The starting design is a nanobody that sits against a GrpB family protein from Polycladomyces, using mainly CDR2 and CDR3. All the structures here, and every gain, loss or tie, are computational estimates rather than measurements.

Target: MPPHPDPIVVVPYDPAWPQVYEQEKEILTKALGSLVLSIHHIGSTAVPCLAAKPIVDILAGVPTLLPLSVYEDRLRPLGYVFQFHDREEGRLFFRKGMPRTHHLHIMEQDSEGFRHHLFFRDYLRLNPDLADEYAELKRRLAQQYREDRAAYVSGKTDWIRQILSRCGNCAGKAPSIGH

Starting nanobody: QVQLVESGGGPVEAGGSLRLSCAASGRNINDYALAWFRQAPGKEREFLSVLFWSTEVTSIADSVKGRFTMSRDPAKITVYLQMNGLKPEDTAVYYCAALESDPVYNYKSFEGSDDWGQGTQVTVSS

Backbone model:
Amino acid sequence: MPPHPDPIVVVPYDPAWPQVYEQEKEILTKALGSLVLSIHHIGSTAVPCLAAKPIVDILAGVPTLLPLSVYEDRLRPLGYVFQFHDREEGRLFFRKGMPRTHHLHIMEQDSEGFRHHLFFRDYLRLNPDLADEYAELKRRLAQQYREDRAAYVSGKTDWIRQILSRCGNCAGKAPSIGH
Amino acid sequence: QVQLVESGGGPVEAGGSLRLSCAASGRNINDYALAWFRQAPGKEREFLSVLFWSTEVTSIADSVKGRFTMSRDPAKITVYLQMNGLKPEDTAVYYCAALESDPVYNYKSFEGSDDWGQGTQVTVSS
């Protein structure tokens, strides 16, 4: 059987991931300029000691979402490829690398989804026992659903929603976390 | 970079309360974690609490849990340390510190931070 083109691989936390993020933030800051209000490291690679897929997730906050071409024209020279627009969450999603090395999420800075992404990161940063629970869940799901990406992602959804439910100032629908 | 000014220290009787303030100024406060530390004479600096500004996610050191709480006032760009049930062993200089949330550092040491206040003295009499 030929290898799956995008297999689920969960690796131990790599302390180099924050530096990979910082290098890319510098590049994105130059390319996007005044279009963005902020750039953040999010997702599991932003949480120390948390095993993850080795893909650095980056969140850019904007005042309001502009037409896609505005972002694509600046991002394409950097190797970013637009993937989808999640209209419920108000999120543009790009990937970089073959195989993937970076994900870029663009959202309105005042949106509930933006707050949920930052809350998830910060909560796990300060609650290492919960980060350990999440790592163990991901390892089990990767073992069980090695070649079924949809099932792997679905298996994390309830756990992520439970974490997000602990946000006292996060109103609205749970975002899609864990791509 | 963030500039930090502590206030609210002073003498207090054992069992009393104080609220320390740390007023912050500078760009992009939403990108920072803010923390309280203290240093008693002859001792190493001790972590007390940390708060991520944008999300208000907070942690308090076990040694002061139940007596100290940390909070913020977004309108004044200020964090507070509410200290109750004060004891003579709480006598120390109290410092506020700021550290960018990215890259991730050890939030109990703030080793990479250049942003510290000058400190405010708390003296608890028996």

Numbering is sequential along each chain. In CDR2, Val50, Phe52, Thr55, Val57 and Ser59 cover a helical target patch of Leu118, Phe119, Asp122, Tyr123 and Leu126. In CDR3, the Ser101 backbone hydrogen-bonds to target Arg125, while Asp102 rests against target Tyr21 and forms a salt bridge with Arg121. Each trial mutates the parent, meaning the best design so far.

## Trial 1

Ser54Leu changes a CDR2 residue that grazes target Leu118, and Pro103Gly a CDR3 residue with no steady contact. With both installed, the binder is predicted to be far superior, and it becomes the parent.

The Leu54 backbone hydrogen-bonds to target Asn169, Gly103 brushes Arg125, and binder Asp102 gains a hydrogen bond to His40. Glycine may let CDR3 settle more comfortably, but neither mutation is isolated.

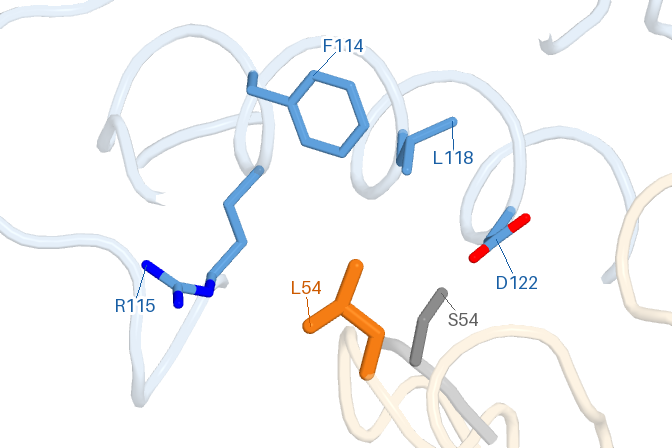
Ser54Leu near target Arg115 and Leu118, with the old side chain gray, the new one orange and target residues blue. Dashes in these pictures mark polar contacts in a single prediction; the text counts only contacts that most of the models share.

## Trial 2

Glu100Arg, Val104Leu and Tyr105Phe all fall in CDR3. Glu100 has no steady partner, the Val104 backbone bonds to target Arg125, and Tyr105 touches Pro18, Pro48 and Arg125. Once they are introduced, predicted binding becomes tighter, and all three carry forward.

Leu104 now covers target Pro18, Phe105 lies against Arg125, and binder Phe52 and Leu54 add packing. Better nonpolar fit may outweigh Arg100 sitting near the like-charged target Lys25, and Asp102 losing its Arg121 salt bridge.

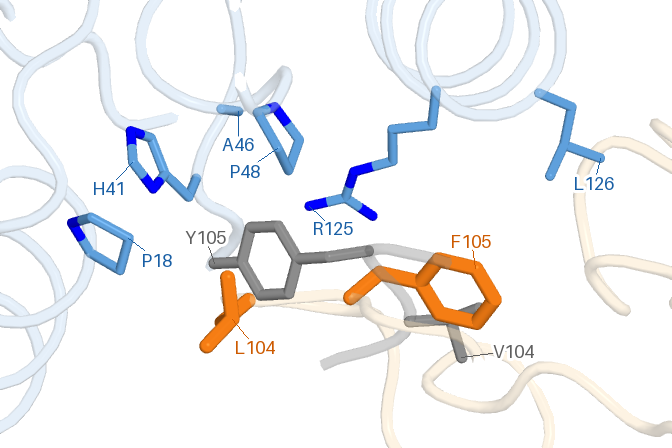
Tyr105Phe and Val104Leu with target Pro18, Pro48 and Arg125.

## Trial 3

Next come Leu54Val, Ser101Glu and Tyr107Trp. Leu54 contacts target Arg115 and Leu118, the Ser101 backbone bonds to Arg121 and Arg125, and Tyr107 touches Leu126. This binder is expected to stick far worse than the parent.

Glu101 gains a salt bridge with target Arg121 but sits near the negative Asp122. Meanwhile binder Asp102 loses its hold on Tyr21, His40 and His41, which probably costs more than the bridge returns.

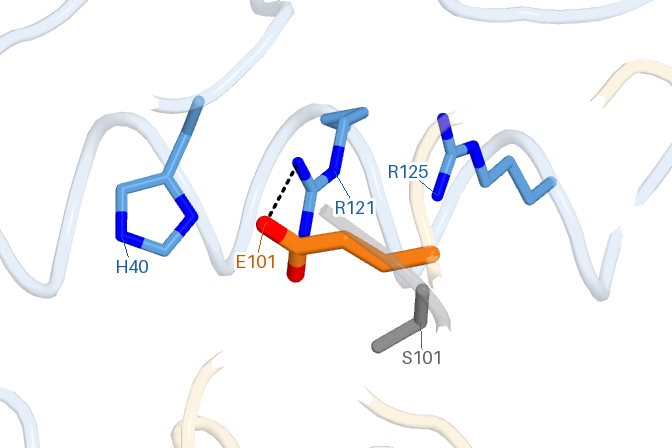
Ser101Glu with target His40, Arg121 and Arg125.

## Trial 4

Phe52Asn replaces a ring lying on target Asp122, Arg125 and Leu126. Gly103Ile alters a residue backbone-bonded to Arg125, and Leu104Pro removes the side chain on Pro18. With these installed, the prediction is a far inferior binder.

No reliable pose emerges. Losing the ring and restricting the CDR3 backbone are both plausible causes.

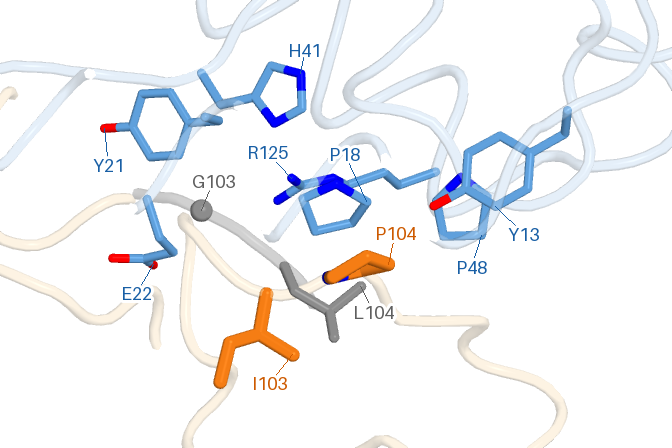
Leu104Pro and Gly103Ile near target Pro18, Tyr21 and Arg125.

## Trial 5

This trial combines Thr55Val, Asp102Glu and Gly103Phe. Thr55 touches target Leu118 and Phe119 and hydrogen-bonds to Asp122. Asp102 engages Tyr21, Lys25, His40 and His41, and Gly103 bonds to Arg125. Modelled binding becomes far weaker.

The placement is too uncertain to read contacts. Valine lacks threonine's hydroxyl, and the two larger side chains may crowd CDR3.

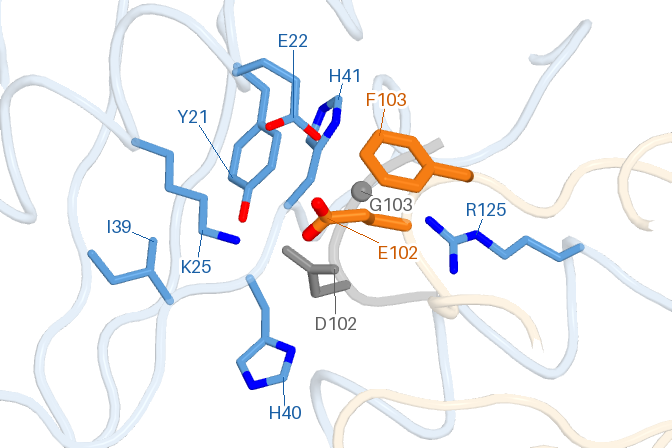
Asp102Glu and Gly103Phe, laid onto the parent's pose, near target Lys25, His40 and Arg125.

## Trial 6

Phe52Arg and Phe105Tyr change two rings touching target Arg125, while Asp102Gly removes the carboxylate that meets Tyr21 and Lys25. The variant is predicted to hold on far worse than the parent.

It finds no dependable position. Arginine beside target Arg125 could be repulsive, and glycine cannot replace aspartate's side-chain bonds.

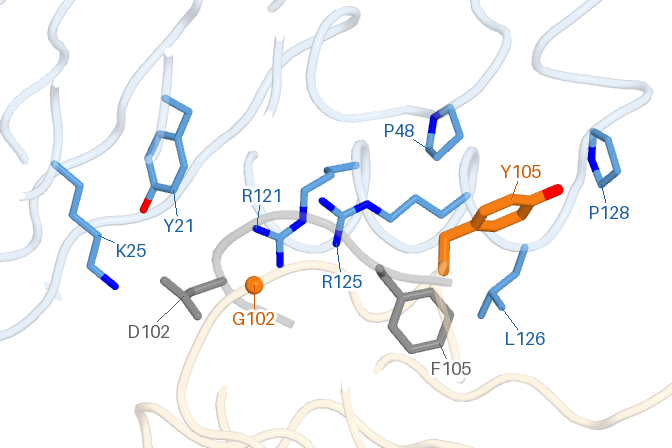
Asp102Gly and Phe105Tyr near target Tyr21, Lys25 and Arg125.

## Trial 7

The mutations are Asn30Gly, Phe52Leu and Tyr107Phe. Asn30, in CDR1, skims target Gln109, while Phe52 and Tyr107 both touch Leu126. With these in place, the binder is computed to be inferior.

Leu52 keeps the same partners, but positions 30 and 107 lose contact and the pose shifts. Binder Ser101 and Asp102 each drop a hydrogen bond, suggesting a poorer seat for CDR3.

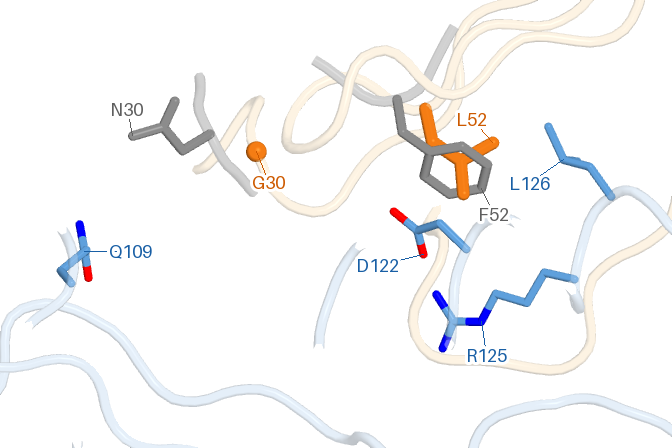
Phe52Leu and Asn30Gly with target Gln109, Asp122, Arg125 and Leu126.

## Trial 8

Leu54Lys, Ser101Asn and Leu104Met replace residues contacting target Arg115 and Leu118, Arg121 and Arg125, and Pro18, respectively. Once they are introduced, expected binding is far weaker.

Met104 still covers Pro18, but Lys54 hardly reaches Leu118. Asn101 bonds to Arg125 while losing Arg121, and binder Asp102 lets go of Tyr21, His40 and His41. As in trial 3, a larger residue at 101 may displace its neighbor, though position 54 changes both times too.

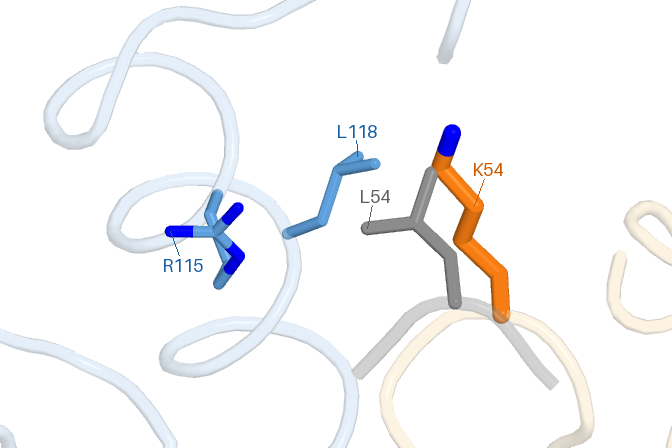
Leu54Lys with target Arg115 and Leu118.

## Trial 9

Thr55Ser trims the residue bonded to target Asp122, and Glu56Arg reverses a charge paired with Arg115. This binder is predicted to stick about as well as the parent, which stays.

Ser55 keeps the hydrogen bond but loses target Phe119, and Arg56 leans on Arg115 despite their like charges. New salt bridges, from binder Asp31 to target Lys25 and binder Arg100 to target Glu22, may compensate.

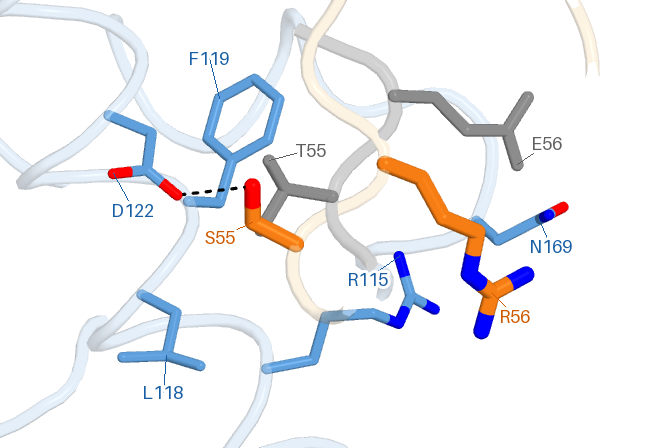
Thr55Ser and Glu56Arg with target Arg115, Phe119 and Asp122.

## Trial 10

Phe52Asp and Thr55Trp alter two residues touching target Asp122, and Ser101Gln one bonded to Arg121 and Arg125. With them installed, the modelled binder is far inferior.

No trustworthy complex forms. A carboxylate beside target Asp122 and a bulky indole in threonine's place both look unsuitable.

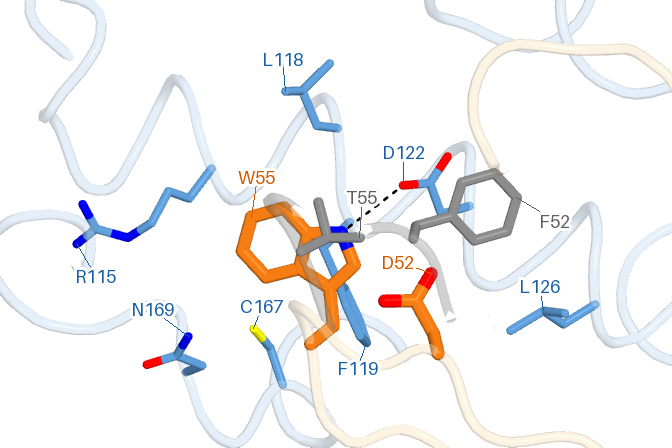
Thr55Trp and Phe52Asp near target Phe119, Asp122 and Leu126.

## Trial 11

Thr55Ser, at the contact with target Leu118, Phe119 and Asp122, returns with Asn106Thr, at a CDR3 position without steady contacts. Predicted binding becomes neither tighter nor weaker, so the parent stands.

Ser55 again bonds to Asp122, and Thr106 finds no partner. The hydroxyl at 55 seems more important than the methyl.

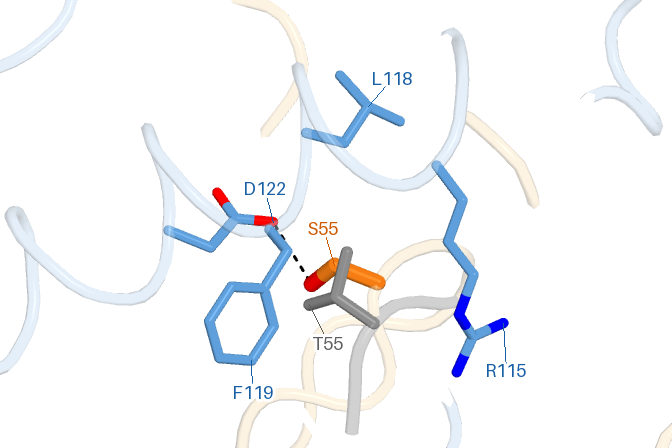
Thr55Ser with target Leu118, Phe119 and Asp122.

## Trial 12

Thr55Ser, beside target Asp122, now accompanies Asp102Asn, which neutralizes the residue holding Tyr21, Lys25, His40 and His41. The variant is expected to stick worse than the parent.

Asn102 makes only glancing contacts, and binder Ser101, Gly103 and Leu104 each lose an interaction. Since Ser55 was tolerated twice, the missing carboxylate is the likely cause.

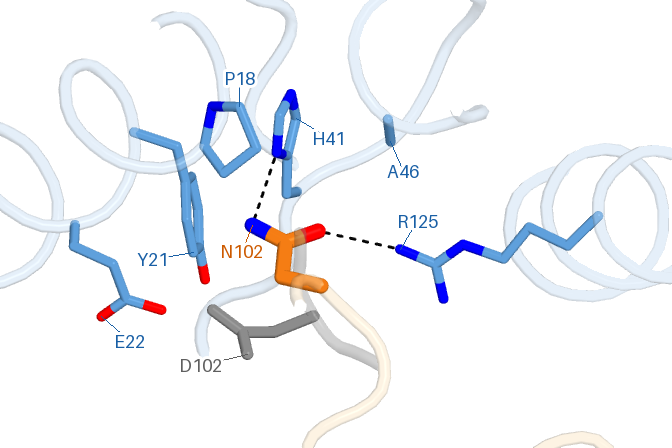
Asp102Asn, with the parent laid onto the new pose, near target Tyr21, Glu22 and His41.

## Trial 13

Leu54Ile, Thr55Asp and Gly103Phe change residues hydrogen-bonded to target Arg115, Asp122 and Arg125, respectively. With all three installed, the binder is predicted to be far inferior.

Its docking is uncertain. Asp55 would face the like-charged target Asp122, and Phe103 again puts bulk where there may be little room.

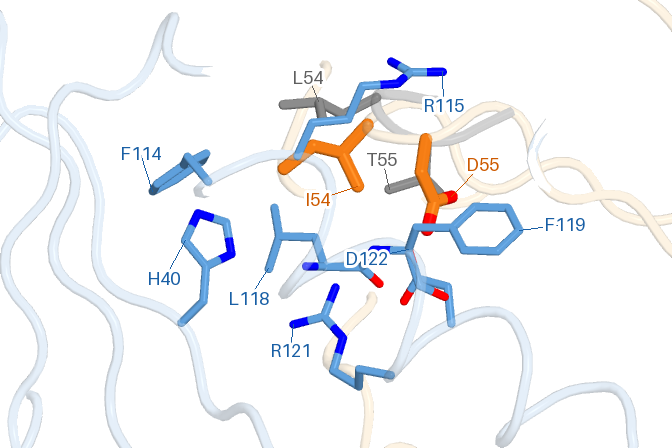
Thr55Asp and Leu54Ile, laid onto the parent's pose, near target Arg115, Leu118 and Asp122.

## Trial 14

Thr58Lys changes a CDR2 residue that just reaches target Leu126, while Asn106Thr and Ser109Arg change CDR3 residues with no steady partner. Once they are introduced, computed binding becomes tighter, and this is the new parent.

Lys58 still only grazes Leu126, the other two remain unengaged, and binder Leu54 loses its packing against Leu118. The contacts do not explain the gain.

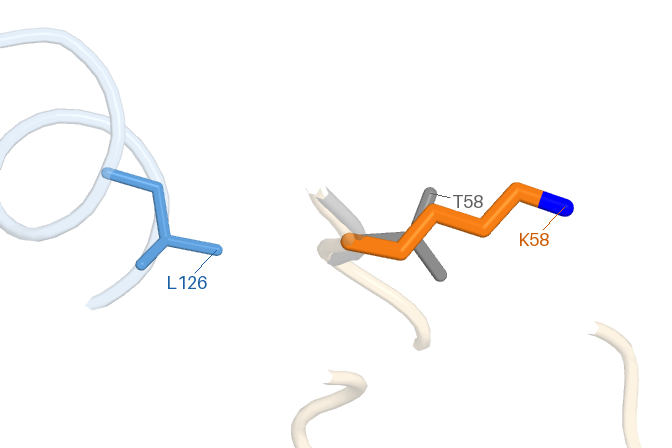
Thr58Lys beside target Leu126.

## Trial 15

Ser101Gly, Asp102Thr and Leu104Arg rewrite the stretch that holds target Arg121, Arg125, the His40 strand and Pro18. This binder is predicted to stick far worse than the parent.

The pose moves, with Arg104 reaching target Cys49 and Pro128 and pairing with Asp132. Thr102 touches only Pro18, and CDR2 loses contacts as well. The new salt bridge apparently cannot replace the Asp102 network.

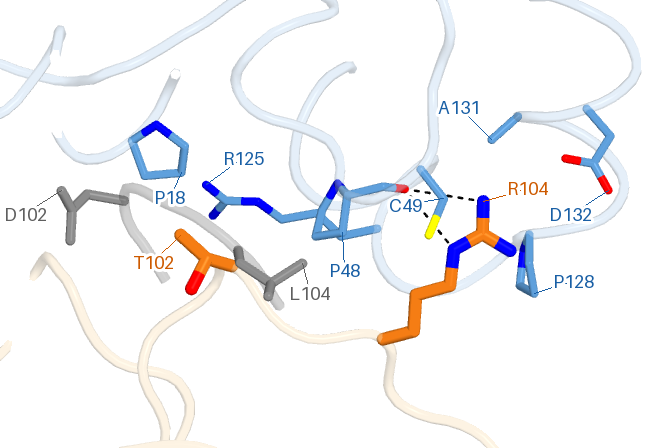
Asp102Thr and Leu104Arg, with the parent laid onto the new pose, near target Pro18, Cys49 and Asp132.

## Trial 16

Phe52Tyr and Phe105Leu alter two rings that both lie against target Arg125 and Leu126. With the pair installed, the prediction is a far inferior binder.

Tyr52 loses Arg125, Leu105 loses Leu126, and binder Asp102 slips off His40 and His41. The rings may help position CDR3, but their effects cannot be separated here.

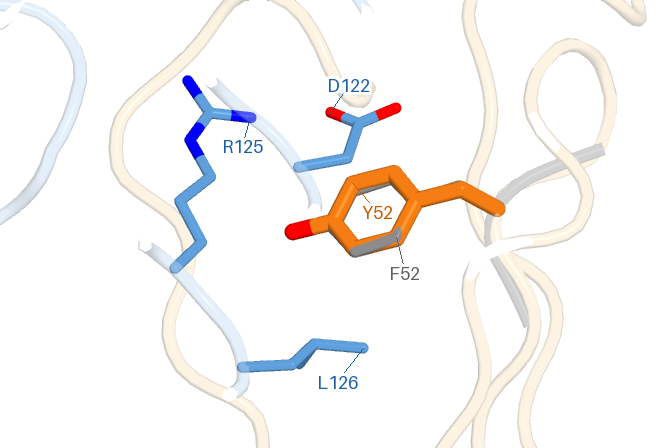
Phe52Tyr with target Asp122, Arg125 and Leu126.

## Trial 17

Gly103Ile and Leu104Tyr enlarge the residues contacting target Arg125 and Pro18. Once they are introduced, modelled binding becomes far weaker.

Tyr104 adds target Tyr13, but Ile103 loses the Arg125 bond, and binder Ser101 and Asp102 lose Arg121 and His40. This fits a loop that needs little bulk at 103.

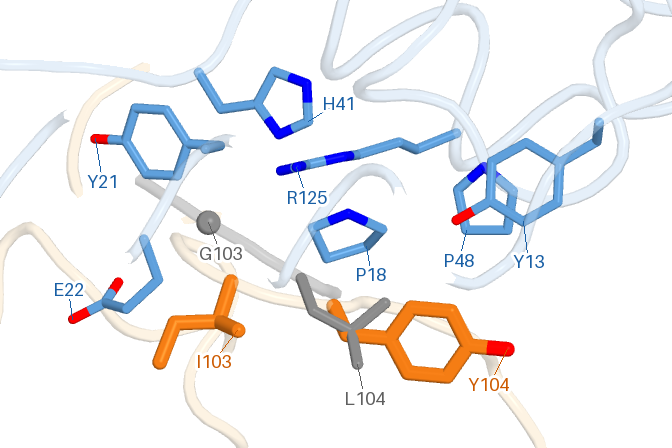
Leu104Tyr and Gly103Ile near target Tyr13, Pro18 and Arg125.

## Trial 18

Asp31Tyr changes a CDR1 residue skimming target Ser38 and His40. Lys58Arg alters a light contact with Leu126, and Phe105Leu removes a ring on Arg125 and Leu126. The variant is expected to stick far worse than the parent.

Tyr31 settles against Ser38 and His40, but Leu105 again misses Leu126. Sharing Phe105Leu with trial 16 makes it the leading suspect, without isolating it.

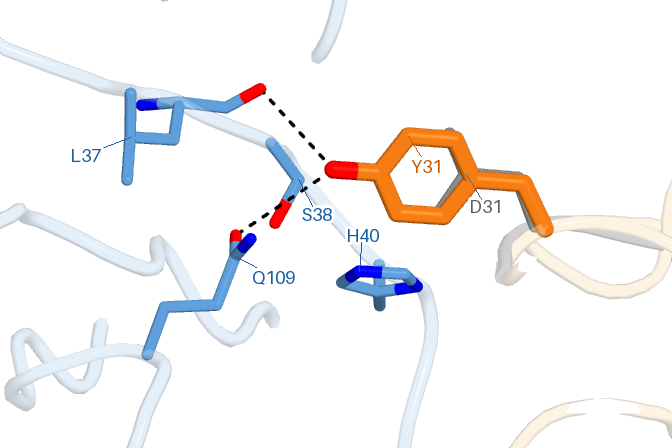
Asp31Tyr with target Ser38 and His40.

## What the target wants

The best design is that of trial 14, predicted to bind far better than the start and with a confidently modelled interface. It carries Ser54Leu, Thr58Lys, Glu100Arg, Pro103Gly, Val104Leu, Tyr105Phe, Asn106Thr and Ser109Arg.

Final nanobody: QVQLVESGGGPVEAGGSLRLSCAASGRNINDYALAWFRQAPGKEREFLSVLFWLTEVKSIADSVKGRFTMSRDPAKITVYLQMNGLKPEDTAVYYCAALRSDGLFTYKRFEGSDDWGQGTQVTVSS

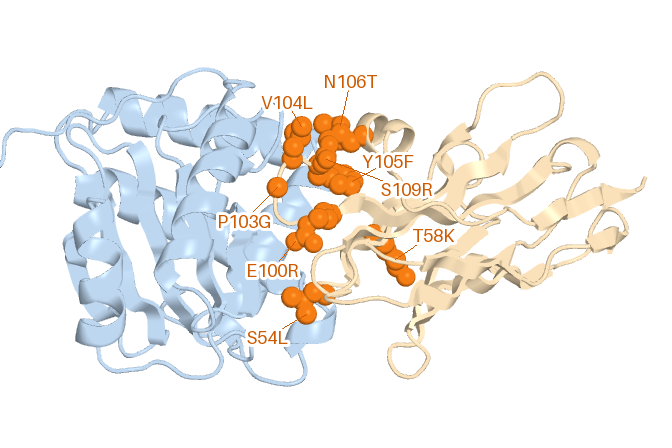
The final complex, target pale blue and binder pale orange, with side chains that differ from the start as orange spheres.

The predictions favor nonpolar cover for the target helix from Phe119 to Leu126, supplied by binder Val50, Val57, Phe52 and Phe105, with a small hydroxyl side chain at 55 for target Asp122. In CDR3 they favor Ser101 and Gly103, whose backbones bond to the target's arginines, and leucine at 104 over Pro18. Above all they favor Asp102, which ties together target Tyr21, Lys25, His40 and His41.

Although most mutations were tried in groups, the predictions argue against replacing Asp102 or either phenylalanine, enlarging 101 or 103, or putting an acid beside target Asp122. A new contact is unlikely to help if it unseats CDR3.